# Nanobody substitutions against a HicA-family toxin

## The starting design

The target is a HicA-family toxin of a type II toxin-antitoxin system from an unclassified cyanobacterium; the sequence used may be a single domain of it. The binder is a nanobody (VHH). Every structure and every shift in binding described here is computed, not measured, so whether any of these designs really binds is unknown.

Target sequence: MPNLKRSKLLGWLGRQPDVWVEHKGGKHPDLVHVGHGADERRMVLPSHNRSDAYPIGIIQELAQLLGIEDWHKLPEFVRNKVVLHAVG

Starting binder sequence: QVQLVESGGGLVRPGGSLRLSCAASGSTISNFDVGWYRQAPGKQRELVARIKPDGSTYYADSVKGRFTISRDNAKNAVYLQMNSLKPEDTAVYYCNALDFSDDIPQYWGQGTQVTVSS

In silico complex, binder last:
């Protein structure tokens, strides 16, 4: 499982078109909104303050939310600061 | 290191308008996601609107078509134009700035009261 830090993921998400992050910090979960209006989808990212990685199921769910067919690409997109072409 | 100060709240009749301002000091917020939250008595704080550095905007469904968020980077400020106000918009409105740097620093203002009442 690739190492994907919370701050790196949130930073990347915040830079994606039509992706909005509500970040409370600490041990509070983050809320991710993708899209707007009737097509808006939401996901909770669980907090973890000692883990460098999210569970695979969370990465898979987030990839689905973002329209990424191959969830293995998501950590690569974050590391390489890829901007998704269209989301939501 | 960033201080946010809201202003422009007040008492207004239903159907009226108000313009909230969020002035930042200590650092430039032009590269931050900036937005407005509100909290009514006995309710959780909820997101109202946000604006990204590229100018794209997000609105909660309850305010779409009535509220407009904007930014003026020369004044280091963000605004919320609130039109067609309803009693359910009554709340304390908070400015929030989120810097998507490595540590994701986040800043809150003290809030400004908006009361919509006949």
């Amino acid at each position: 499982m690739p190492n994907l830090k919370r701050s790196k993921l949130l930073g990347w998400l915040g830079r994606q078109p039509d992706v909005w992050v509500e970040h409370k910090g600490g041990k509070h979960p983050d809320l991710v909104h993708v899209g707007h209006g009737a097509d808006e989808r939401r996901m909770v990212l669980p907090s973890h303050n000692r883990s460098d990685a999210y569970p695979i199921g969370i990465i898979q769910e987030l990839a689905q939310l973002l329209g990424i067919e191959d969830w293995h690409k998501l950590p690569e997109f974050v590391r390489n600061k890829v901007v998704l072409h269209a989301v939501g | 290191q960033v201080q946010l100060v809201e202003s422009g709240g007040g008492l207004v009749r239903p159907g009226g308008s108000l313009r909230l301002s969020c002035a930042a000091s200590g650092s430039t917020i032009s590269n931050f996601d900036v937005g407005w939250y509100r909290q009514a008595p006995g309710k959780q704080r909820e997101l109202v609107a946000r604006i990204k550095p590229d100018g794209s905007t997000y609105y909660a469904d309850s305010v779409k078509g009535r509220f407009t968020i904007s930014r003026d980077n020369a004044k280091n400020a963000v605004y919320l134009q609130m039109n067609s106000l309803k009693p359910e918009d009554t709340a304390v409105y908070y400015c929030n700035a989120l810097d998507f740097s490595d540590d994701i620093p986040q800043y809150w203002g003290q809030g400004t009261q908006v009361t919509v009442s006949s």

Numbering is sequential along each chain shown, not an antibody scheme.

In the starting model, the binder's CDR2 and CDR3 carry most of the interface. From CDR2, Arg50, Lys52 and Tyr58 gather around the target's Trp20. Lys52 also hydrogen-bonds to the backbone of Gly14 and Val19, and Tyr58 hydrogen-bonds to His33 and Glu40. From CDR3, Phe100 fills an apolar patch formed by Leu10, Gly11, Gly14 and Val21, while its backbone hydrogen-bonds to Arg15. Beside it, Leu98 lies against His23, Ile104 covers Ser7, Leu10 and His23, Asp102 forms a salt bridge with Lys8, and Gln106 hydrogen-bonds to the backbone of His23. The framework adds Tyr37 and Leu47, both at Glu22.

Each variant below is compared with the incumbent, the best design so far.

## R50P/Y58L

Both substitutions fall in CDR2. Arg50 rests on the target's Trp20; Tyr58 packs against Trp20, His33 and Glu40 and hydrogen-bonds to the last two. Together the changes are expected to help, and the variant becomes the incumbent. Pro50 still covers Trp20, and Leu58 keeps the old packing while adding His36, though the tyrosine's hydrogen bonds are gone. Apolar side chains probably suit the tryptophan surface, but the pair does not show which change matters.

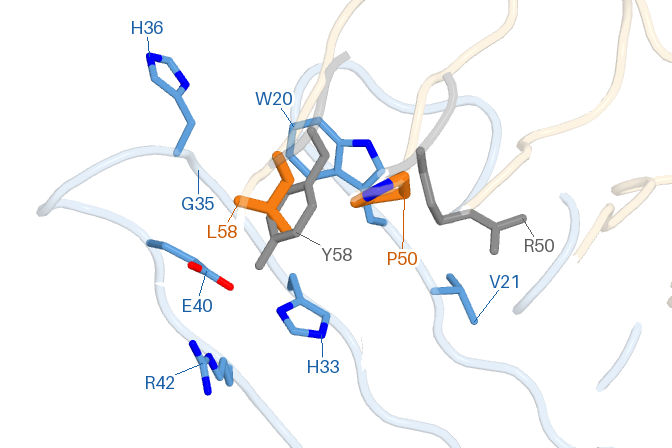
R50P/Y58L in close-up, with old side chains gray, new ones orange and target residues blue, including Trp20, His33, His36 and Glu40. Throughout, dashed lines are the polar contacts of just the one model drawn; only those that persist from model to model count as bonds in the text.

## S101R/I104Q

These CDR3 residues differ in their roles: Ser101 only grazes the target's Arg15, while Ile104 packs against Ser7, Leu10 and His23. Computed binding goes down sharply, and the incumbent stays. Neither new side chain holds a steady contact. Phe100 loses Leu10 and Val21, and Gln106 loses its bond to His23, despite new hydrogen bonds from Tyr37, Leu47 and Lys52. One likely factor is the loss of isoleucine's apolar packing; Arg101 also brings positive charge towards Arg15, and the two effects cannot be separated.

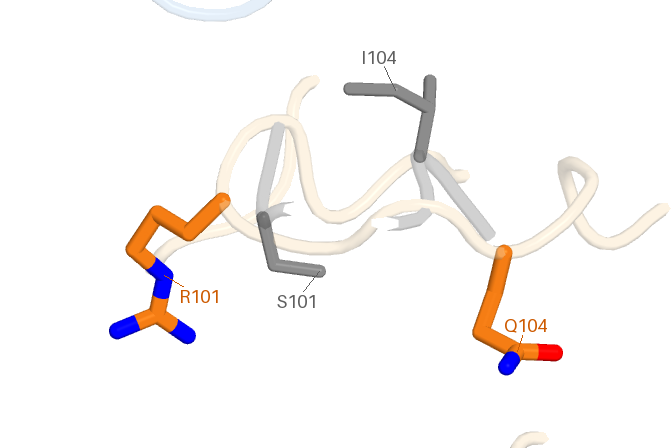
S101R/I104Q, with the old binder laid onto the new pose; no target residue is close enough to be drawn.

## F100S

Phe100, in CDR3, packs into the patch of Leu10, Gly11, Gly14 and Val21, with its backbone bonded to Arg15. Serine puts a small polar group in its place. This single substitution is expected to hurt badly, so Phe100 is retained. The model gives no dependable placement for the variant, and its contacts cannot be read. The probable reason is that serine is too small and too polar to fill an apolar patch.

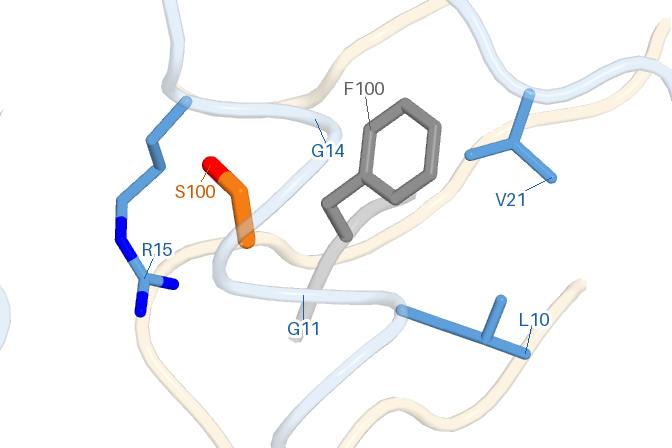
F100S, with target residues Leu10, Gly11, Gly14, Arg15 and Val21.

## P50M/L58E

In the incumbent, Pro50 covers Trp20, and Leu58 packs against Trp20, His33, His36 and Glu40. Here CDR2 receives a longer apolar residue at 50 and an acid at 58. Computed binding falls a long way, and the incumbent is unchanged. No trustworthy pose emerges from which to read new contacts. Glu58 would place negative charge near the target's Glu40, a plausible source of repulsion, although the contribution of Met50 remains unknown.

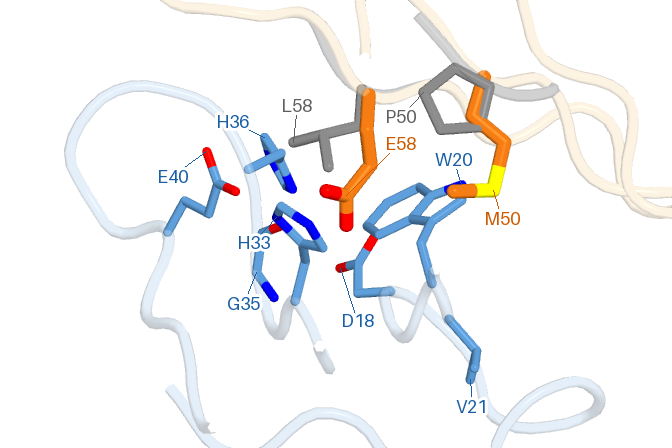
P50M/L58E, with the variant laid onto the earlier design's pose and Trp20, His33, His36 and Glu40 among the target residues.

## P50L/L58V

The same two CDR2 positions change again, this time with apolar residues at both. The side chains being replaced are Pro50, on Trp20, and Leu58, which spans Trp20, His33, His36 and Glu40. The variant is expected to bind much less well than the incumbent, which stands. Its placement is too uncertain to yield contacts. Valine is smaller than leucine and may cover less of the surface, but contacts alone do not explain so large a drop.

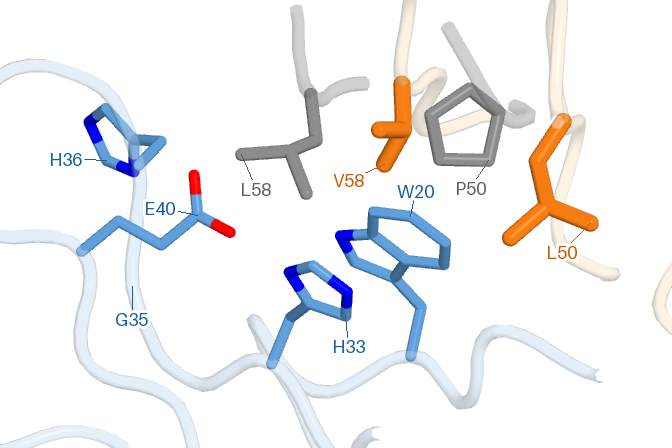
P50L/L58V, with target residues Trp20, His33, Gly35, His36 and Glu40.

## I104G

Ile104 in CDR3 packs against the target's Ser7, Leu10 and His23. Glycine removes the side chain entirely, with no other substitution alongside. Computed binding goes down, and Ile104 remains in the incumbent. Gly104 has no steady contact, while Leu58 loses Glu40, Leu98 loses His23 and Phe100 loses Val21. New hydrogen bonds from Tyr37, Leu47 and Lys52 do not make up the difference. The likeliest explanation is the missing side-chain packing at 104.

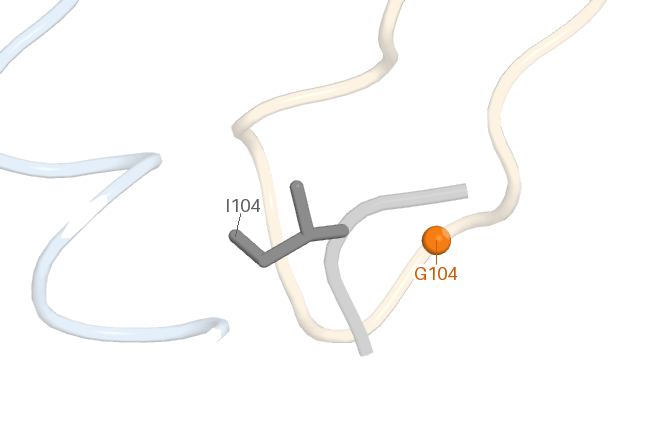
I104G, with the old binder laid onto the new pose; no target residue is close enough to be drawn.

## S56A/L98F

Ser56, in CDR2, sits at the margin of Trp20, and Leu98, in CDR3, packs against His23. The variant trims the first and enlarges the second. It is expected to hurt, and neither substitution is carried forward. Ala56 stays at the edge of Trp20, but Phe98 moves from His23 to Leu10. Nearby, Phe100 loses Val21, while Ile104 and Gln106 lose their contacts with His23. The bulkier ring may disturb its CDR3 neighbors, though Ala56 changes at the same time.

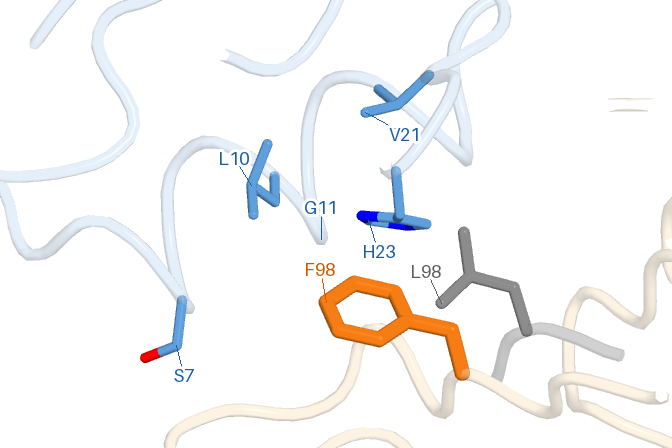
L98F from the S56A/L98F variant, with target residues Ser7, Leu10, Gly11, Val21 and His23.

## F100A/S101T

Phe100 fills the patch of Leu10, Gly11, Gly14 and Val21 and makes a backbone bond to Arg15; its neighbor Ser101 only skims Arg15. Alanine and threonine replace them. Computed binding drops steeply, leaving the incumbent in place. Ala100 keeps the backbone hydrogen bond but loses all the side-chain packing, and Thr101 adds only marginal contact with Gly11 and Arg15. Alanine is apolar, so lost size is the probable problem, in keeping with the result for F100S.

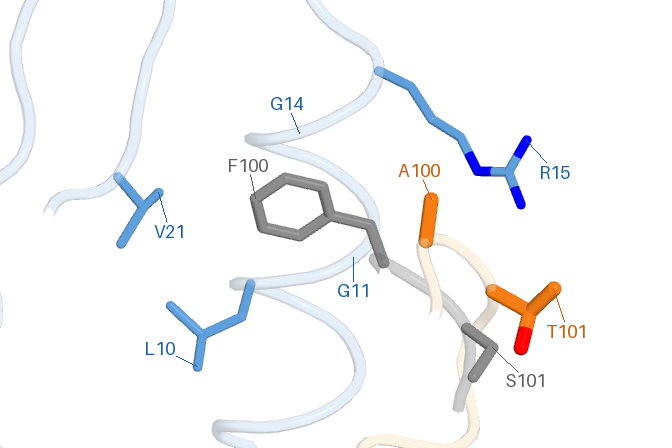
F100A/S101T, with target residues Leu10, Gly11, Gly14, Arg15 and Val21.

## K52E

Lys52 in CDR2 does two jobs: it hydrogen-bonds to the backbone of Gly14 and Val19, and it packs against Trp20. Glutamate reverses its charge, with nothing else altered. The change is expected to hurt severely, and Lys52 stays. The variant has no reliable pose, so the fate of those contacts is unknown. A plausible reading is that a shorter, negatively charged side chain cannot replace lysine's combination of reach and hydrogen bonding.

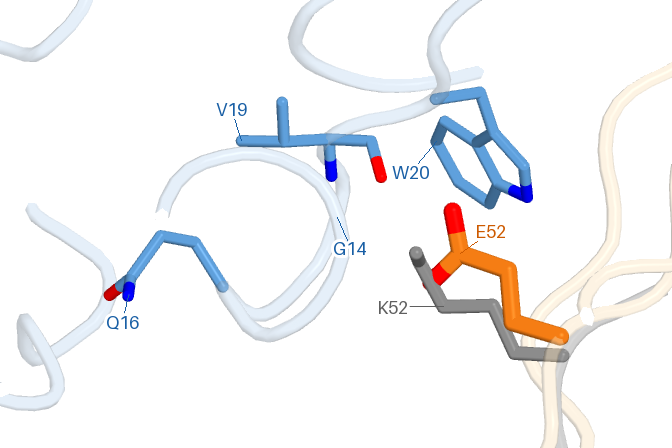
K52E, with the variant laid onto the earlier design's pose and target residues Gly14, Gln16, Val19 and Trp20.

## S56Y/F100H

A large aromatic residue replaces Ser56, which lies at the fringe of Trp20, and histidine replaces Phe100 in the patch of Leu10, Gly11, Gly14 and Val21. The computed loss is large, and the incumbent holds. Again the model settles on no clear arrangement. Histidine is aromatic but more polar than phenylalanine, which may suit the apolar patch poorly; Tyr56 could also contribute.

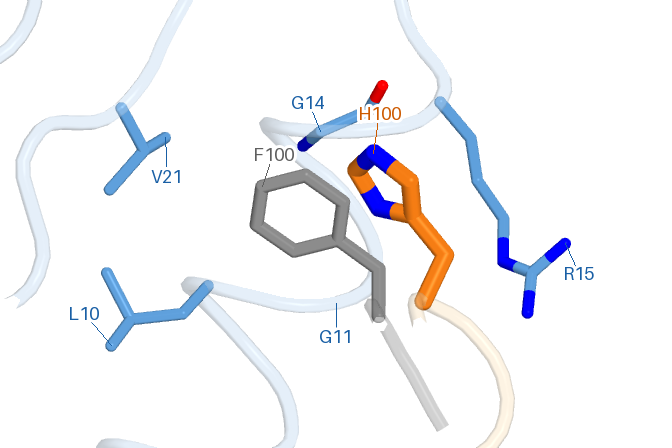
F100H from the S56Y/F100H variant, laid onto the earlier design's pose, with Leu10, Gly11, Gly14, Arg15 and Val21.

## K52T/L98V

Lys52 bonds to the backbone of Gly14 and Val19 and lies along Trp20; Leu98 packs against His23. Both give way to smaller side chains, threonine and valine. Computed binding goes down sharply, and both original residues are kept. No confident placement shows what the new residues touch. Threonine is much shorter than lysine and uncharged, so lost reach is a reasonable suspicion, but Val98 prevents a firm assignment.

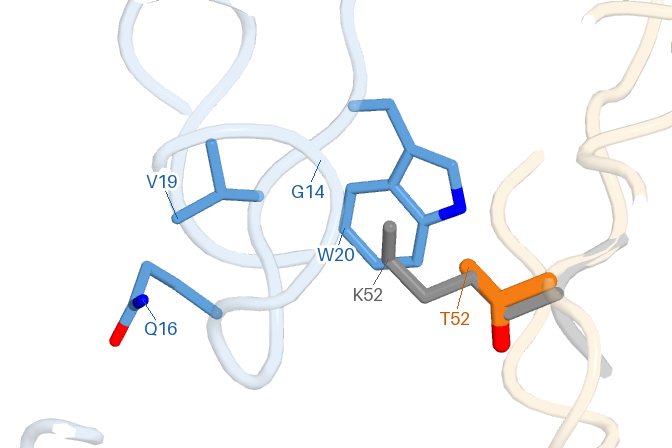
K52T from the K52T/L98V variant, laid onto the earlier design's pose, with Gly14, Gln16, Val19 and Trp20.

## D102L

Asp102, in CDR3, pairs with Lys8 in the starting model but has only a glancing contact with Ser7 in the incumbent. Leucine removes its charge. The variant is expected to bind less well, so Asp102 remains. Leu102 still only brushes Ser7, while Ile104 loses Ser7, Leu10 and His23; a new hydrogen bond from Gln106 to His23 does not compensate. Losing an acid near Lys8 may matter, but the contacts at 102 itself explain little.

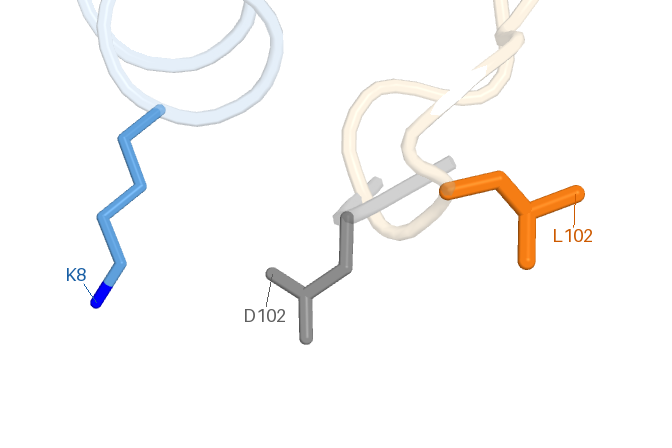
D102L, with target residue Lys8.

## P50R/L98Q

This variant returns arginine to position 50, where Pro50 covers Trp20, and places glutamine at 98, where Leu98 packs against His23. Computed binding goes down, and the incumbent persists. Both new residues keep their predecessors' packing partners, yet Leu58 loses Glu40. Those contacts offer only a partial explanation, and the two substitutions cannot be judged separately.

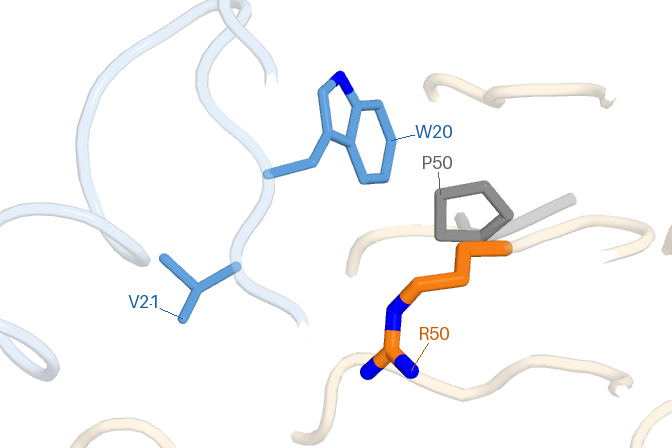
P50R from the P50R/L98Q variant, with target residues Trp20 and Val21.

## L98E

Leu98 packs against His23, and here glutamate replaces it alone. The substitution is expected to help, and Glu98 enters the incumbent. It still packs against His23 and now hydrogen-bonds to it as well. Tyr37 also engages His23, and Gln44 reaches His28, while Ile104 and Gln106 give up contacts with His23. An acidic side chain probably complements histidine better than leucine does, adding a polar interaction without losing the packing.

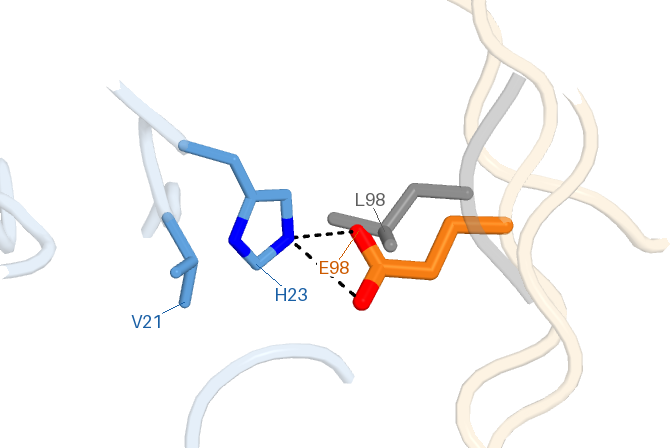
L98E, with target residues Val21 and His23.

## S56G/I104N

With Glu98 in place, Ser56 packs against Trp20 and Ile104 covers Ser7, Leu10 and Gly11. Glycine and asparagine replace them. Computed binding goes up, and both substitutions are carried forward. Gly56 retains only slight contact with Trp20, whereas Asn104 exchanges apolar packing for a hydrogen bond to the backbone of Ser7. That bond is a likely benefit, but the share due to Gly56 is unresolved.

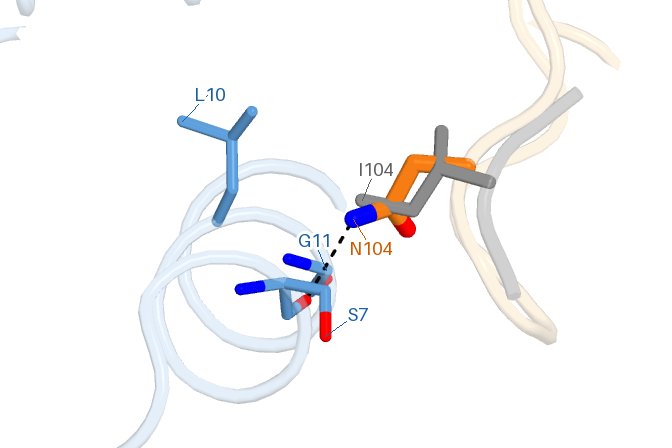
I104N from the S56G/I104N variant, with target residues Ser7, Leu10 and Gly11.

## P50N/G56S

Pro50 packs against Trp20, and Gly56 lies at its edge. Asparagine enters at 50, while serine returns at 56. The pair is expected to hurt, and the incumbent is kept. Asn50 still covers Trp20 and Ser56 remains peripheral, but Leu58 loses His36 and Glu40. Polar asparagine may suit this apolar surface less well than proline, though Ser56 could share responsibility.

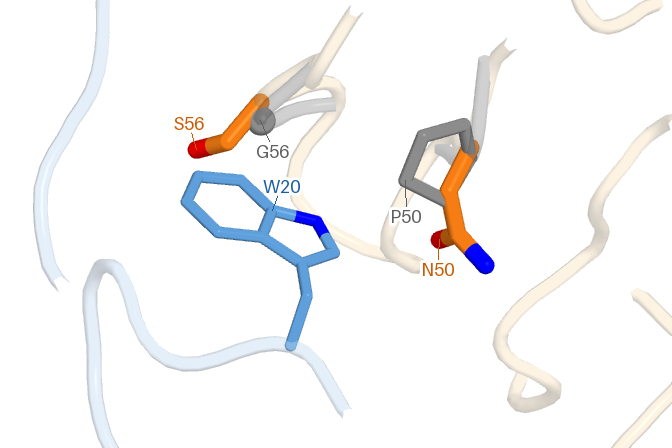
P50N/G56S, with target residue Trp20.

## The final design

The best design overall is the S56G/I104N variant, which carries R50P, S56G, Y58L, L98E and I104N relative to the start. Its predicted binding is far better than the starting design's, and its modelled interface is confident.

Final binder sequence: QVQLVESGGGLVRPGGSLRLSCAASGSTISNFDVGWYRQAPGKQRELVAPIKPDGGTLYADSVKGRFTISRDNAKNAVYLQMNSLKPEDTAVYYCNAEDFSDDNPQYWGQGTQVTVSS

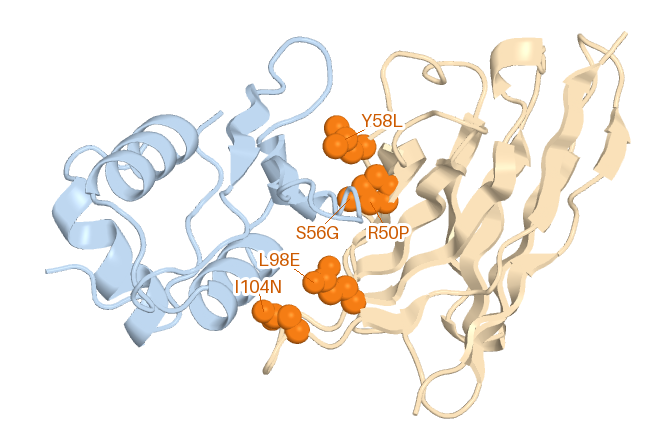
The whole final complex, with the target pale blue, the binder pale orange and the side chains that differ from the start shown as orange spheres.

## What this target wants from a binder

The predictions favor a large, apolar aromatic side chain at 100, set against Gly11, Gly14 and Val21. Serine alone is strongly disfavored there, and variants containing alanine or histidine also fare badly.

At 52, they favor lysine, which joins packing on Trp20 to hydrogen bonds with the backbone of Gly14 and Val19. Glutamate should be avoided; threonine is doubtful, having been tried only alongside another change.

Around Trp20, proline at 50 and leucine at 58 form the favored combination. Apolar character is not sufficient, since the leucine-valine pair does poorly, and an acid at 58 risks repulsion from Glu40.

Facing His23, glutamate at 98 is favored over leucine. At 104, asparagine bonded to Ser7 looks promising alongside Gly56 and Glu98, whereas losing the side chain is unfavorable. Glutamine's poor showing there, in a different context, warns that polarity alone is not enough. Aspartate at 102 is worth keeping, although its contacts do not fully explain why.